Designing a minibinder against a DUF1795 domain-containing protein

The target is a DUF1795 domain-containing protein from a Planctomycetaceae bacterium.

Target sequence: MASRYKKHGISFAYPERWDLAENLEPDQVTISLSSPGTSFLTICLFQDRPDPAEVAEATLEAFRDEYTELDIYPVKAKVGRRPAVAWDLEFFCLELTNSARIRAFRAPRFTCLVLFQGTDQEFEKTEETFRKIARSIRCRGTAHDLPESDETDSDDEEEDIAGDVADDTDD

Starting binder sequence: MRYKRRLRRLLRRSGFSEEEIDEIVERISFKQFLKFVALILVPSARGGSPSSVFDAFKNIFLR

The predicted pose of the binder on its target:
């Protein structure tokens, strides 16, 4: 089952079993999703709309300062339908391999940073969940809300939590 | 615990008080440690105050 978030000019779908939390500051909104395991996804909305490349590089630099064995891969990626500045990271933490995904893009009302991370063992299970969450992200323009018709351009988003839960083990 | 010692060093370097460090380290599991470290590393338009990050951590991980 999936839950929906729709506040602060952003909307997205996410797994019901993931915990969502918000932190609100005058010029920044942070939304975090925690899996039951080691994966988590953080969305930061910067109201002063900084350059997405600068936000992504600041995040990358912070990871470099913390992790001495960090592998960095520039990639092409979108969040929702917007091209994003994108880095894929791999690093060791306490003898476990971790993966992270940095995505940043500018939207009409804010610059958005998305960070997804988890240990590699769980990441193979949750990376598809990340991609589905990221694809579902929609950002509104000015203060006008869209009619509540649910983004008719979406593919099928029926609560699909991972539509892959159809008990299909022969995949 | 190796992650708790590493977490204490990171928190001191980030400007947390010893009271905040003790509270965080006592409550945090390894899974939560990974999430918290990444939260500290995310840039903040407000200058990255340690108190604000700790409040966000409590809201996110200690519900």
């Amino acid at each position: 089952m999936a839950s929906r978030y729709k506040k602060h000019g952003i909307s997205f779908a996410y797994p019901e079993r993931w915990d969502l939390a918000e932190n609100l500051e005058p010029d920044q909104v942070t939304i975090s999703l925690s899996s039951p395991g080691t994966s988590f996804l953080t969305i930061c909305l910067f109201q002063d709309r900084p350059d997405p490349a600068e936000v992504a590089e600041a995040t990358l630099e912070a990871f470099r300062d913390e992790y001495t064995e960090l592998d960095i891969y520039p990639v092409k990626a979108k969040v929702g339908r917007r091209p994003a500045v994108a880095w894929d990271l791999e690093f060791f933490c306490l003898e476990l391999t971790n993966s992270a995904r940095i995505r940043a893009f500018r939207a009409p009302r804010f610059t958005c940073l998305v960070l997804f991370q988890g240990t590699d063992q769980e990441f193979e299970k949750t990376e598809e969940t990340f991609r589905k969450i990221a694809r579902s992200i929609r950002c509104r323009g000015t203060a006008h809300d869209l009619p509540e018709s649910d983004e008719t351009d979406s593919d099928d988003e029926e609560e699909d939590i991972a539509g892959d839960v159809a008990d299909d083990t022969d995949d | 615990m190796r992650y708790k010692r590493r977490l204490r060093r990171l928190l001191r370097r980030s400007g947390f008080s010893e009271e905040e460090i003790d509270e965080i380290v006592e409550r945090i599991s390894f899974k939560q440690f990974l999430k918290f470290v990444a939260l500290i590393l995310v840039p903040s338009a407000r200058g990255g105050s340690p108190s604000s990050v700790f409040d966000a951590f409590k809201n996110i991980f200690l519900r």

All structures and binding effects described here are computed by a model, not measured.

The first candidate carries L10Y, and predicted affinity falls. Binder Leu10, in helix 1, rests against target Glu66. With tyrosine there, the model cannot place the binder reliably, so poor accommodation of the larger ring is only an inference. The starting sequence remains the working design.

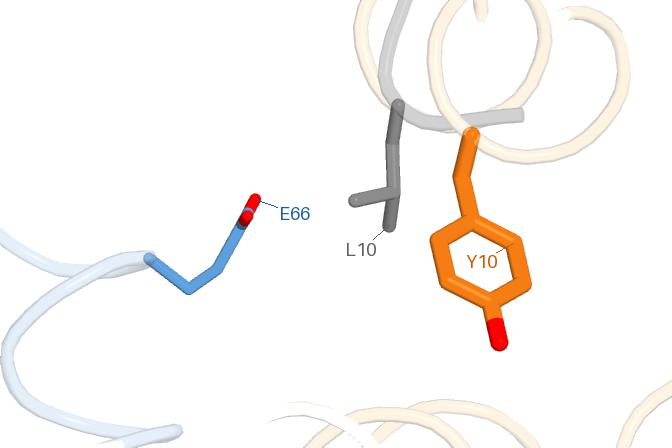
L10Y is overlaid on the earlier pose near target Glu66, with the old side chain gray, the new one orange and target residues blue. The close-ups each come from a single predicted structure, whose polar contacts are dashed; the text counts only contacts that most of the models share.

With Y3Q, computed binding goes down. Binder Tyr3, also in helix 1, only grazes target Leu94, and the glutamine variant has no dependable pose. So light a contact does not explain the loss. Tyr3 stays.

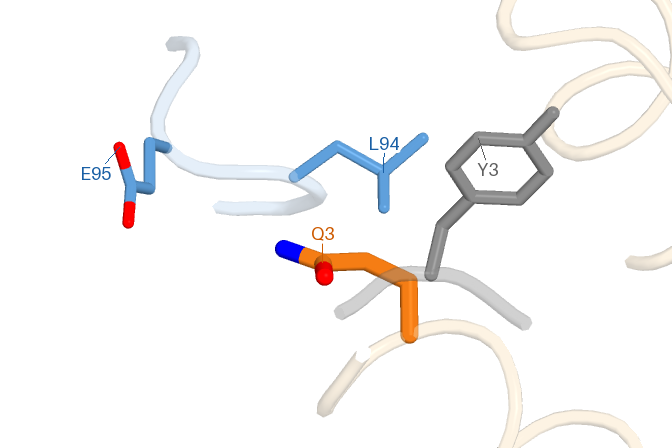
Y3Q is shown with target Leu94 and Glu95.

Y3F+A45L is computed to be unfavorable. Phenylalanine keeps the ring at binder position 3 but drops its hydroxyl, while leucine enlarges Ala45, which lies in helix 3 against target Phe46. Crowding is possible, but the binding mode is uncertain and neither swap can be singled out. Both are dropped.

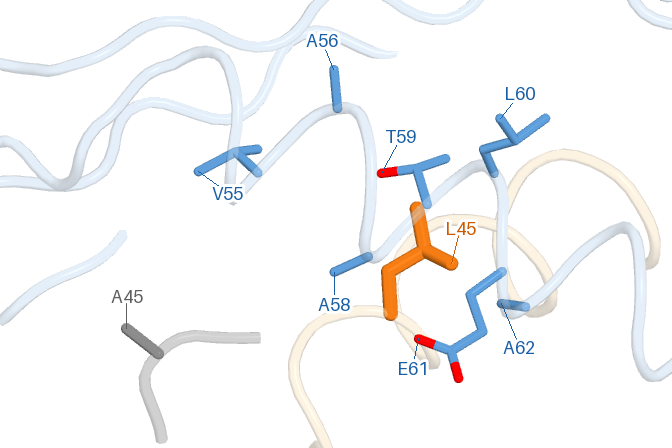
A45L is overlaid on the earlier pose beside target Ala58, Thr59 and Ala62.

Predicted affinity decreases with R2F. Binder Arg2 in helix 1 forms a salt bridge with target Glu95, which phenylalanine cannot do. Without a trustworthy pose, it is unclear whether the missing charge or the added ring matters, and the swap is set aside.

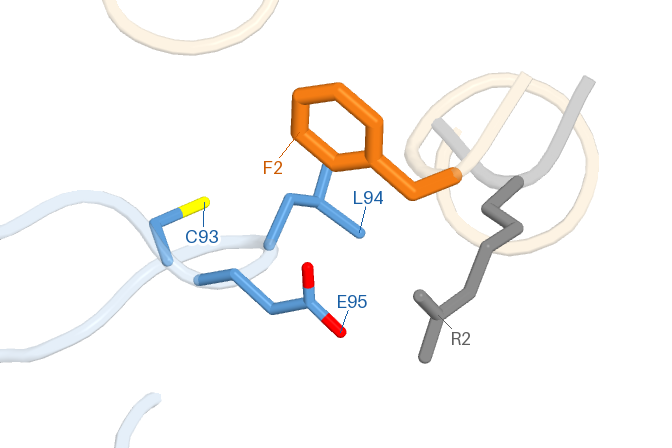
R2F is overlaid on the earlier pose near target Cys93, Leu94 and Glu95.

For K35R+S44T, both in helix 3, computed binding goes down. Binder Lys35 lies against target Ser34, Thr38 and Phe40 and hydrogen bonds to the backbone of Ser35 and Gly37. Binder Ser44 just brushes target Gln28 and Phe46. Arginine's broader tip may fit the lysine site poorly, though the unresolved pose and second swap leave this open. Neither is kept.

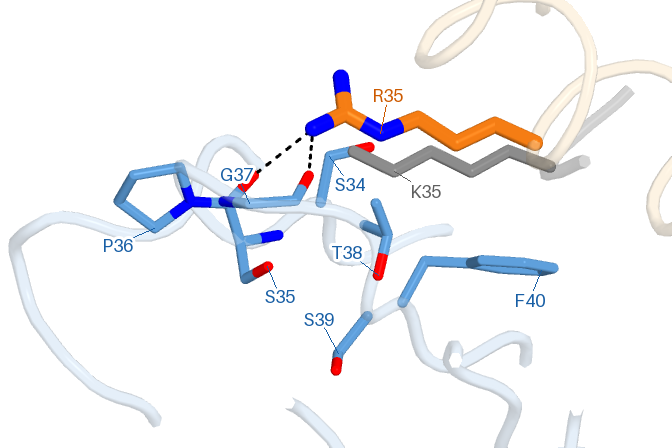
K35R is shown with the target stretch from Ser34 to Phe40.

R46K+F61N lowers predicted affinity. Binder Arg46 in helix 3 has no lasting target contact, and Phe61 in helix 4 only skims target Ser34. The variant cannot be positioned with confidence, and these sparse contacts offer no explanation. The working design is unchanged.

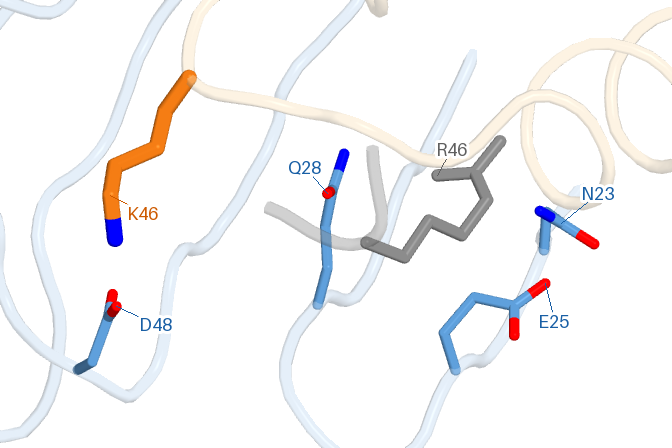
R46K is overlaid on the earlier pose near target Asn23, Glu25, Gln28 and Asp48.

With K31E+P50G, predicted affinity rises. In helix 3, binder Lys31 touches target Gly37, whereas Glu31 leans on Thr38. Position 50, in helix 4, makes no steady contact as either residue. Elsewhere, binder Asn59 gains a hydrogen bond to the backbone of target Glu22, and binder Ile60 meets target Phe40. Helix 4 may be settling differently, though neither swap can take sole credit. This candidate becomes the working design.

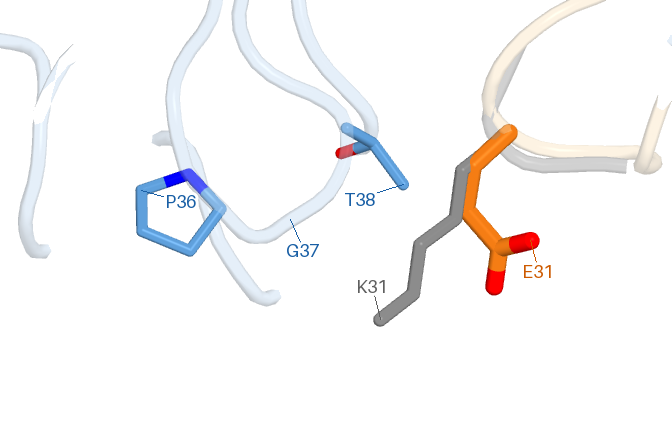
K31E is shown with target Pro36, Gly37 and Thr38.

D55E+A56T leaves computed binding about the same. Binder position 55 in helix 4 grazes target Asn23 with either acid, while Thr56 trades alanine's packing on Asn23 for faint contacts with Glu22, Asn23 and Ser32. New hydrogen bonds reach target Gln28 and Asn23, but the bond to Glu22 disappears, as does binder Lys35's packing on target Ser34. Gains and losses appear to cancel, and the pair is not adopted.

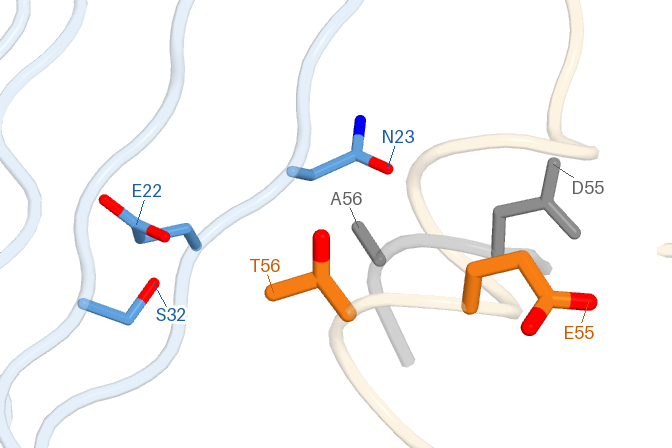
D55E+A56T is shown with target Glu22, Asn23 and Ser32.

Predicted affinity falls sharply with L39D+S52D, and no credible pose emerges. Binder Leu39 in helix 3 sits lightly over target Thr30, Ser32, Phe40 and Thr42, where a charge could be costly to bury. Binder Ser52 in helix 4 hydrogen bonds to target Glu25, which would probably repel an aspartate. Either effect could contribute, and both swaps are discarded.

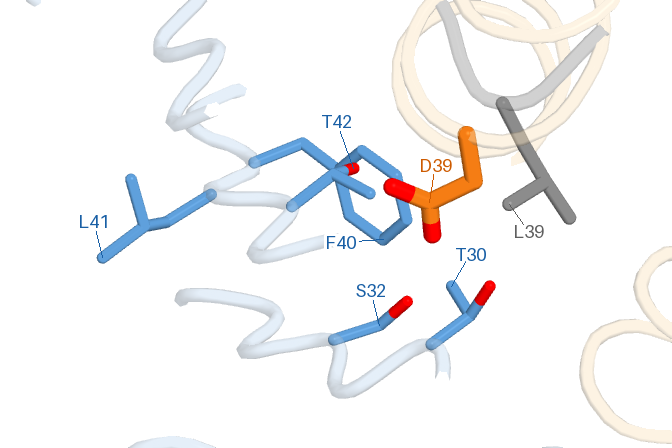
L39D is overlaid on the earlier pose near target Thr30, Ser32, Phe40 and Thr42.

R6Y+L34F is computed to be favorable. Binder Arg6 in helix 1 forms a salt bridge and a backbone hydrogen bond with target Glu66 and touches Tyr67. Tyr6 gives up the salt bridge but still hydrogen bonds to Glu66, and packs against it, Cys93 and Leu94. In helix 3, binder Leu34 touches target Cys93, while Phe34 also reaches Leu96 and Thr119. Together the rings seem to cover this largely nonpolar patch more fully, outweighing lost contacts with target Phe40, Cys44 and Glu22. Both enter the working design.

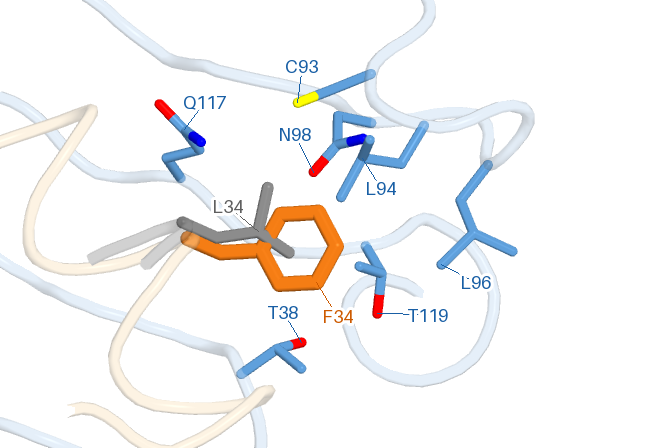
L34F is shown with target residues including Cys93, Leu96 and Thr119.

Computed binding goes down steeply for A38L+F61E. Binder Ala38 in helix 3 sits against target Gln117, and binder Phe61 now rests on target Phe40. Leucine may overfill the first site, and glutamate removes aromatic packing from the second. With no reliable pose, these remain inferences, and the pair is rejected.

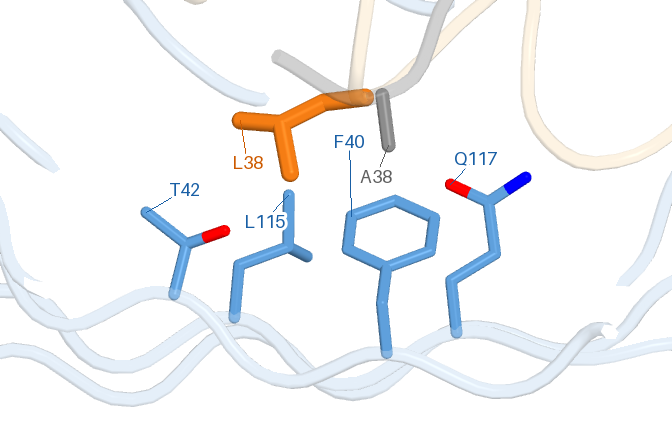
A38L is shown with target Phe40, Thr42, Leu115 and Gln117.

The candidate with L10V shows a decrease in predicted affinity. Leucine and valine both make only glancing contact with target Glu66, and binder Val42 even regains target Cys44, so the contacts do not account for the result. Since tyrosine also fares worse, leucine may simply suit the shape of helix 1 here. It is retained.

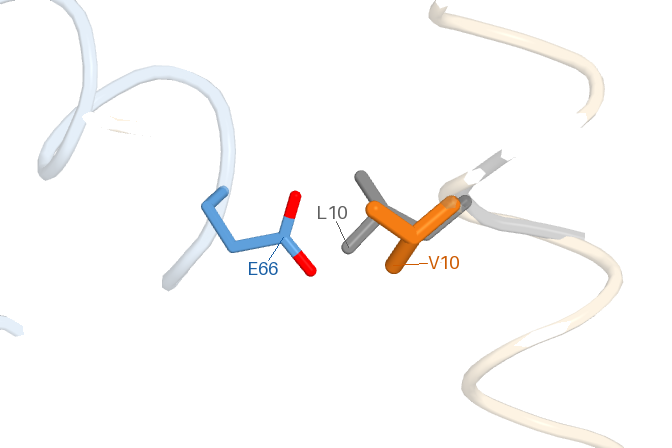
L10V is shown beside target Glu66.

Y6N+F33W is computed to be strongly unfavorable, and its placement on the target is uncertain. Binder Tyr6 and Phe33, the latter in helix 3, both cover target Cys93 and Leu94. Asparagine is probably too short to reproduce tyrosine's packing and its bond to target Glu66, while tryptophan may crowd the shared patch. Neither swap is carried forward.

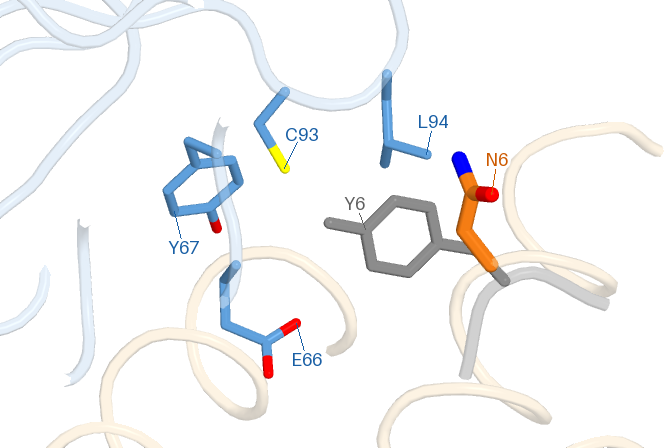
Y6N is shown with target Glu66, Tyr67, Cys93 and Leu94.

With R2E+P43L, predicted affinity increases greatly. Binder Glu2 loses arginine's salt bridge to target Glu95 and lies against Leu94, so that bridge is dispensable in this setting. In helix 3, binder Pro43 packs against target Ala58, Thr59 and Leu113, whereas Leu43 only brushes Gln28 and Thr30. Nearby, binder Leu39, Ala45 and Arg46 gain packing on target Phe40, Ala58 and Phe46, respectively, although a hydrogen bond to Gln28 and binder Ile60's contact with Phe40 are lost. Removing proline may let the helix reseat, but the swaps are not tested separately. The working design takes both.

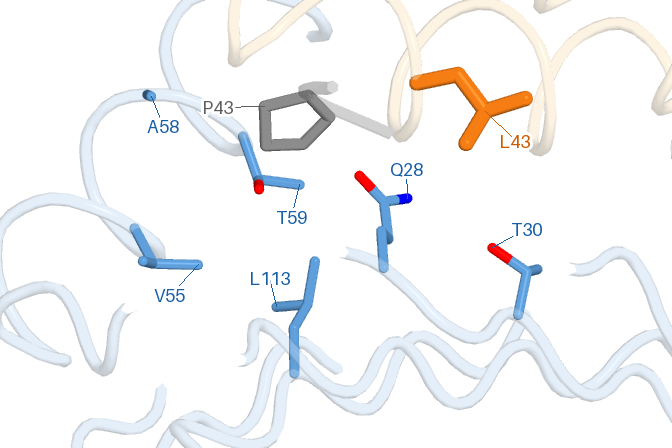
P43L is shown with target Gln28, Thr30, Ala58, Thr59 and Leu113.

G48K makes computed binding go up. Binder Gly48, in the loop after helix 3, has no persistent target contact, but lysine forms salt bridges with target Glu25 and Asp27. Binder Ile60 also gains target Asn23, while binder Arg46 loses target Pro50. This lone swap earns the credit, most likely by bringing a positive charge to an acidic patch, and it joins the working design.

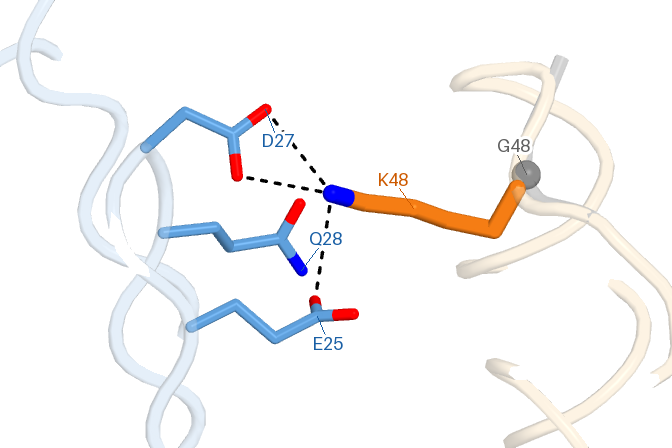
G48K is shown with target Glu25, Asp27 and Gln28.

For Y6W+A45R, predicted affinity falls markedly. Binder Trp6 keeps the hydrogen bond to target Glu66 and the contacts with Cys93 and Leu94, but packs on Tyr67 in place of Glu66. Binder Arg45 keeps alanine's contact with target Ala58, adds packing on Glu61 and Ala62, and forms salt bridges with Glu61 and Asp65. Binder Lys48 also gains a hydrogen bond to target Gln28. The richer contacts do not explain the loss, though the added bulk may carry a cost. Both swaps are dropped.

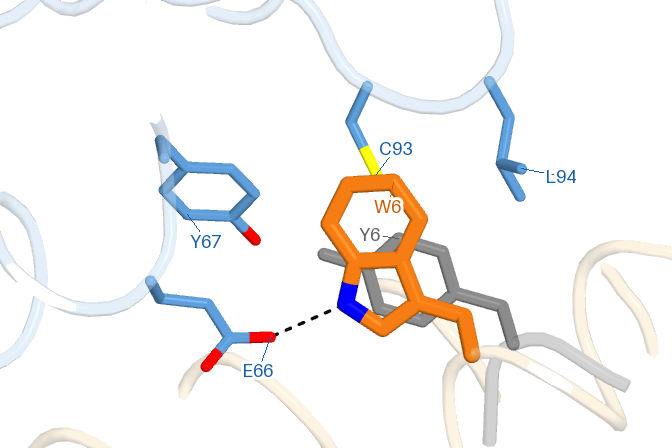
Y6W is shown with target Glu66, Tyr67, Cys93 and Leu94.

The best design therefore carries R2E+R6Y+K31E+L34F+P43L+G48K+P50G. Its predicted affinity is far above that of the starting binder, and its interface is modelled with confidence.

Final binder sequence: MEYKRYLRRLLRRSGFSEEEIDEIVERISFEQFFKFVALILVLSARGKSGSSVFDAFKNIFLR

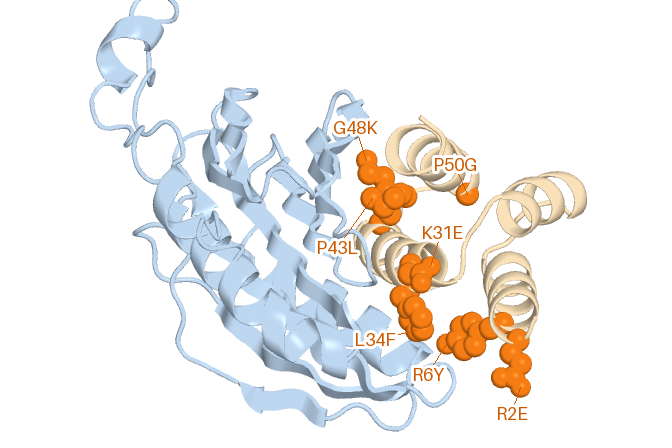
The final complex has the target in pale blue, the binder in pale orange and the side chains that differ from the start as orange spheres.

The predictions favor a binder that covers the target's Cys93, Leu94 and Leu96 patch with aromatic and nonpolar side chains, here Tyr6, Phe30, Phe33 and Phe34. Binder Leu39 and Phe61 rest on target Phe40, Leu41 on target Ala62 and Phe63, and Val42 on target Leu115, while Lys35 hydrogen bonds to the target's backbone. Around this core, positive binder residues meet target acids: Arg13 with Glu66, Arg46 with Asp48, Lys48 with Glu25 and Asp27, and Arg63 with Asp19. The model also favors keeping binder Tyr3 and Leu10, and prefers Leu43 to proline when it comes with Glu2.

The predictions argue against acids at binder positions 39, 52 and 61, larger residues at 38 and 45, arginine at 35, and tryptophan at 6 or 33. These cautions all come from paired swaps, so each is provisional.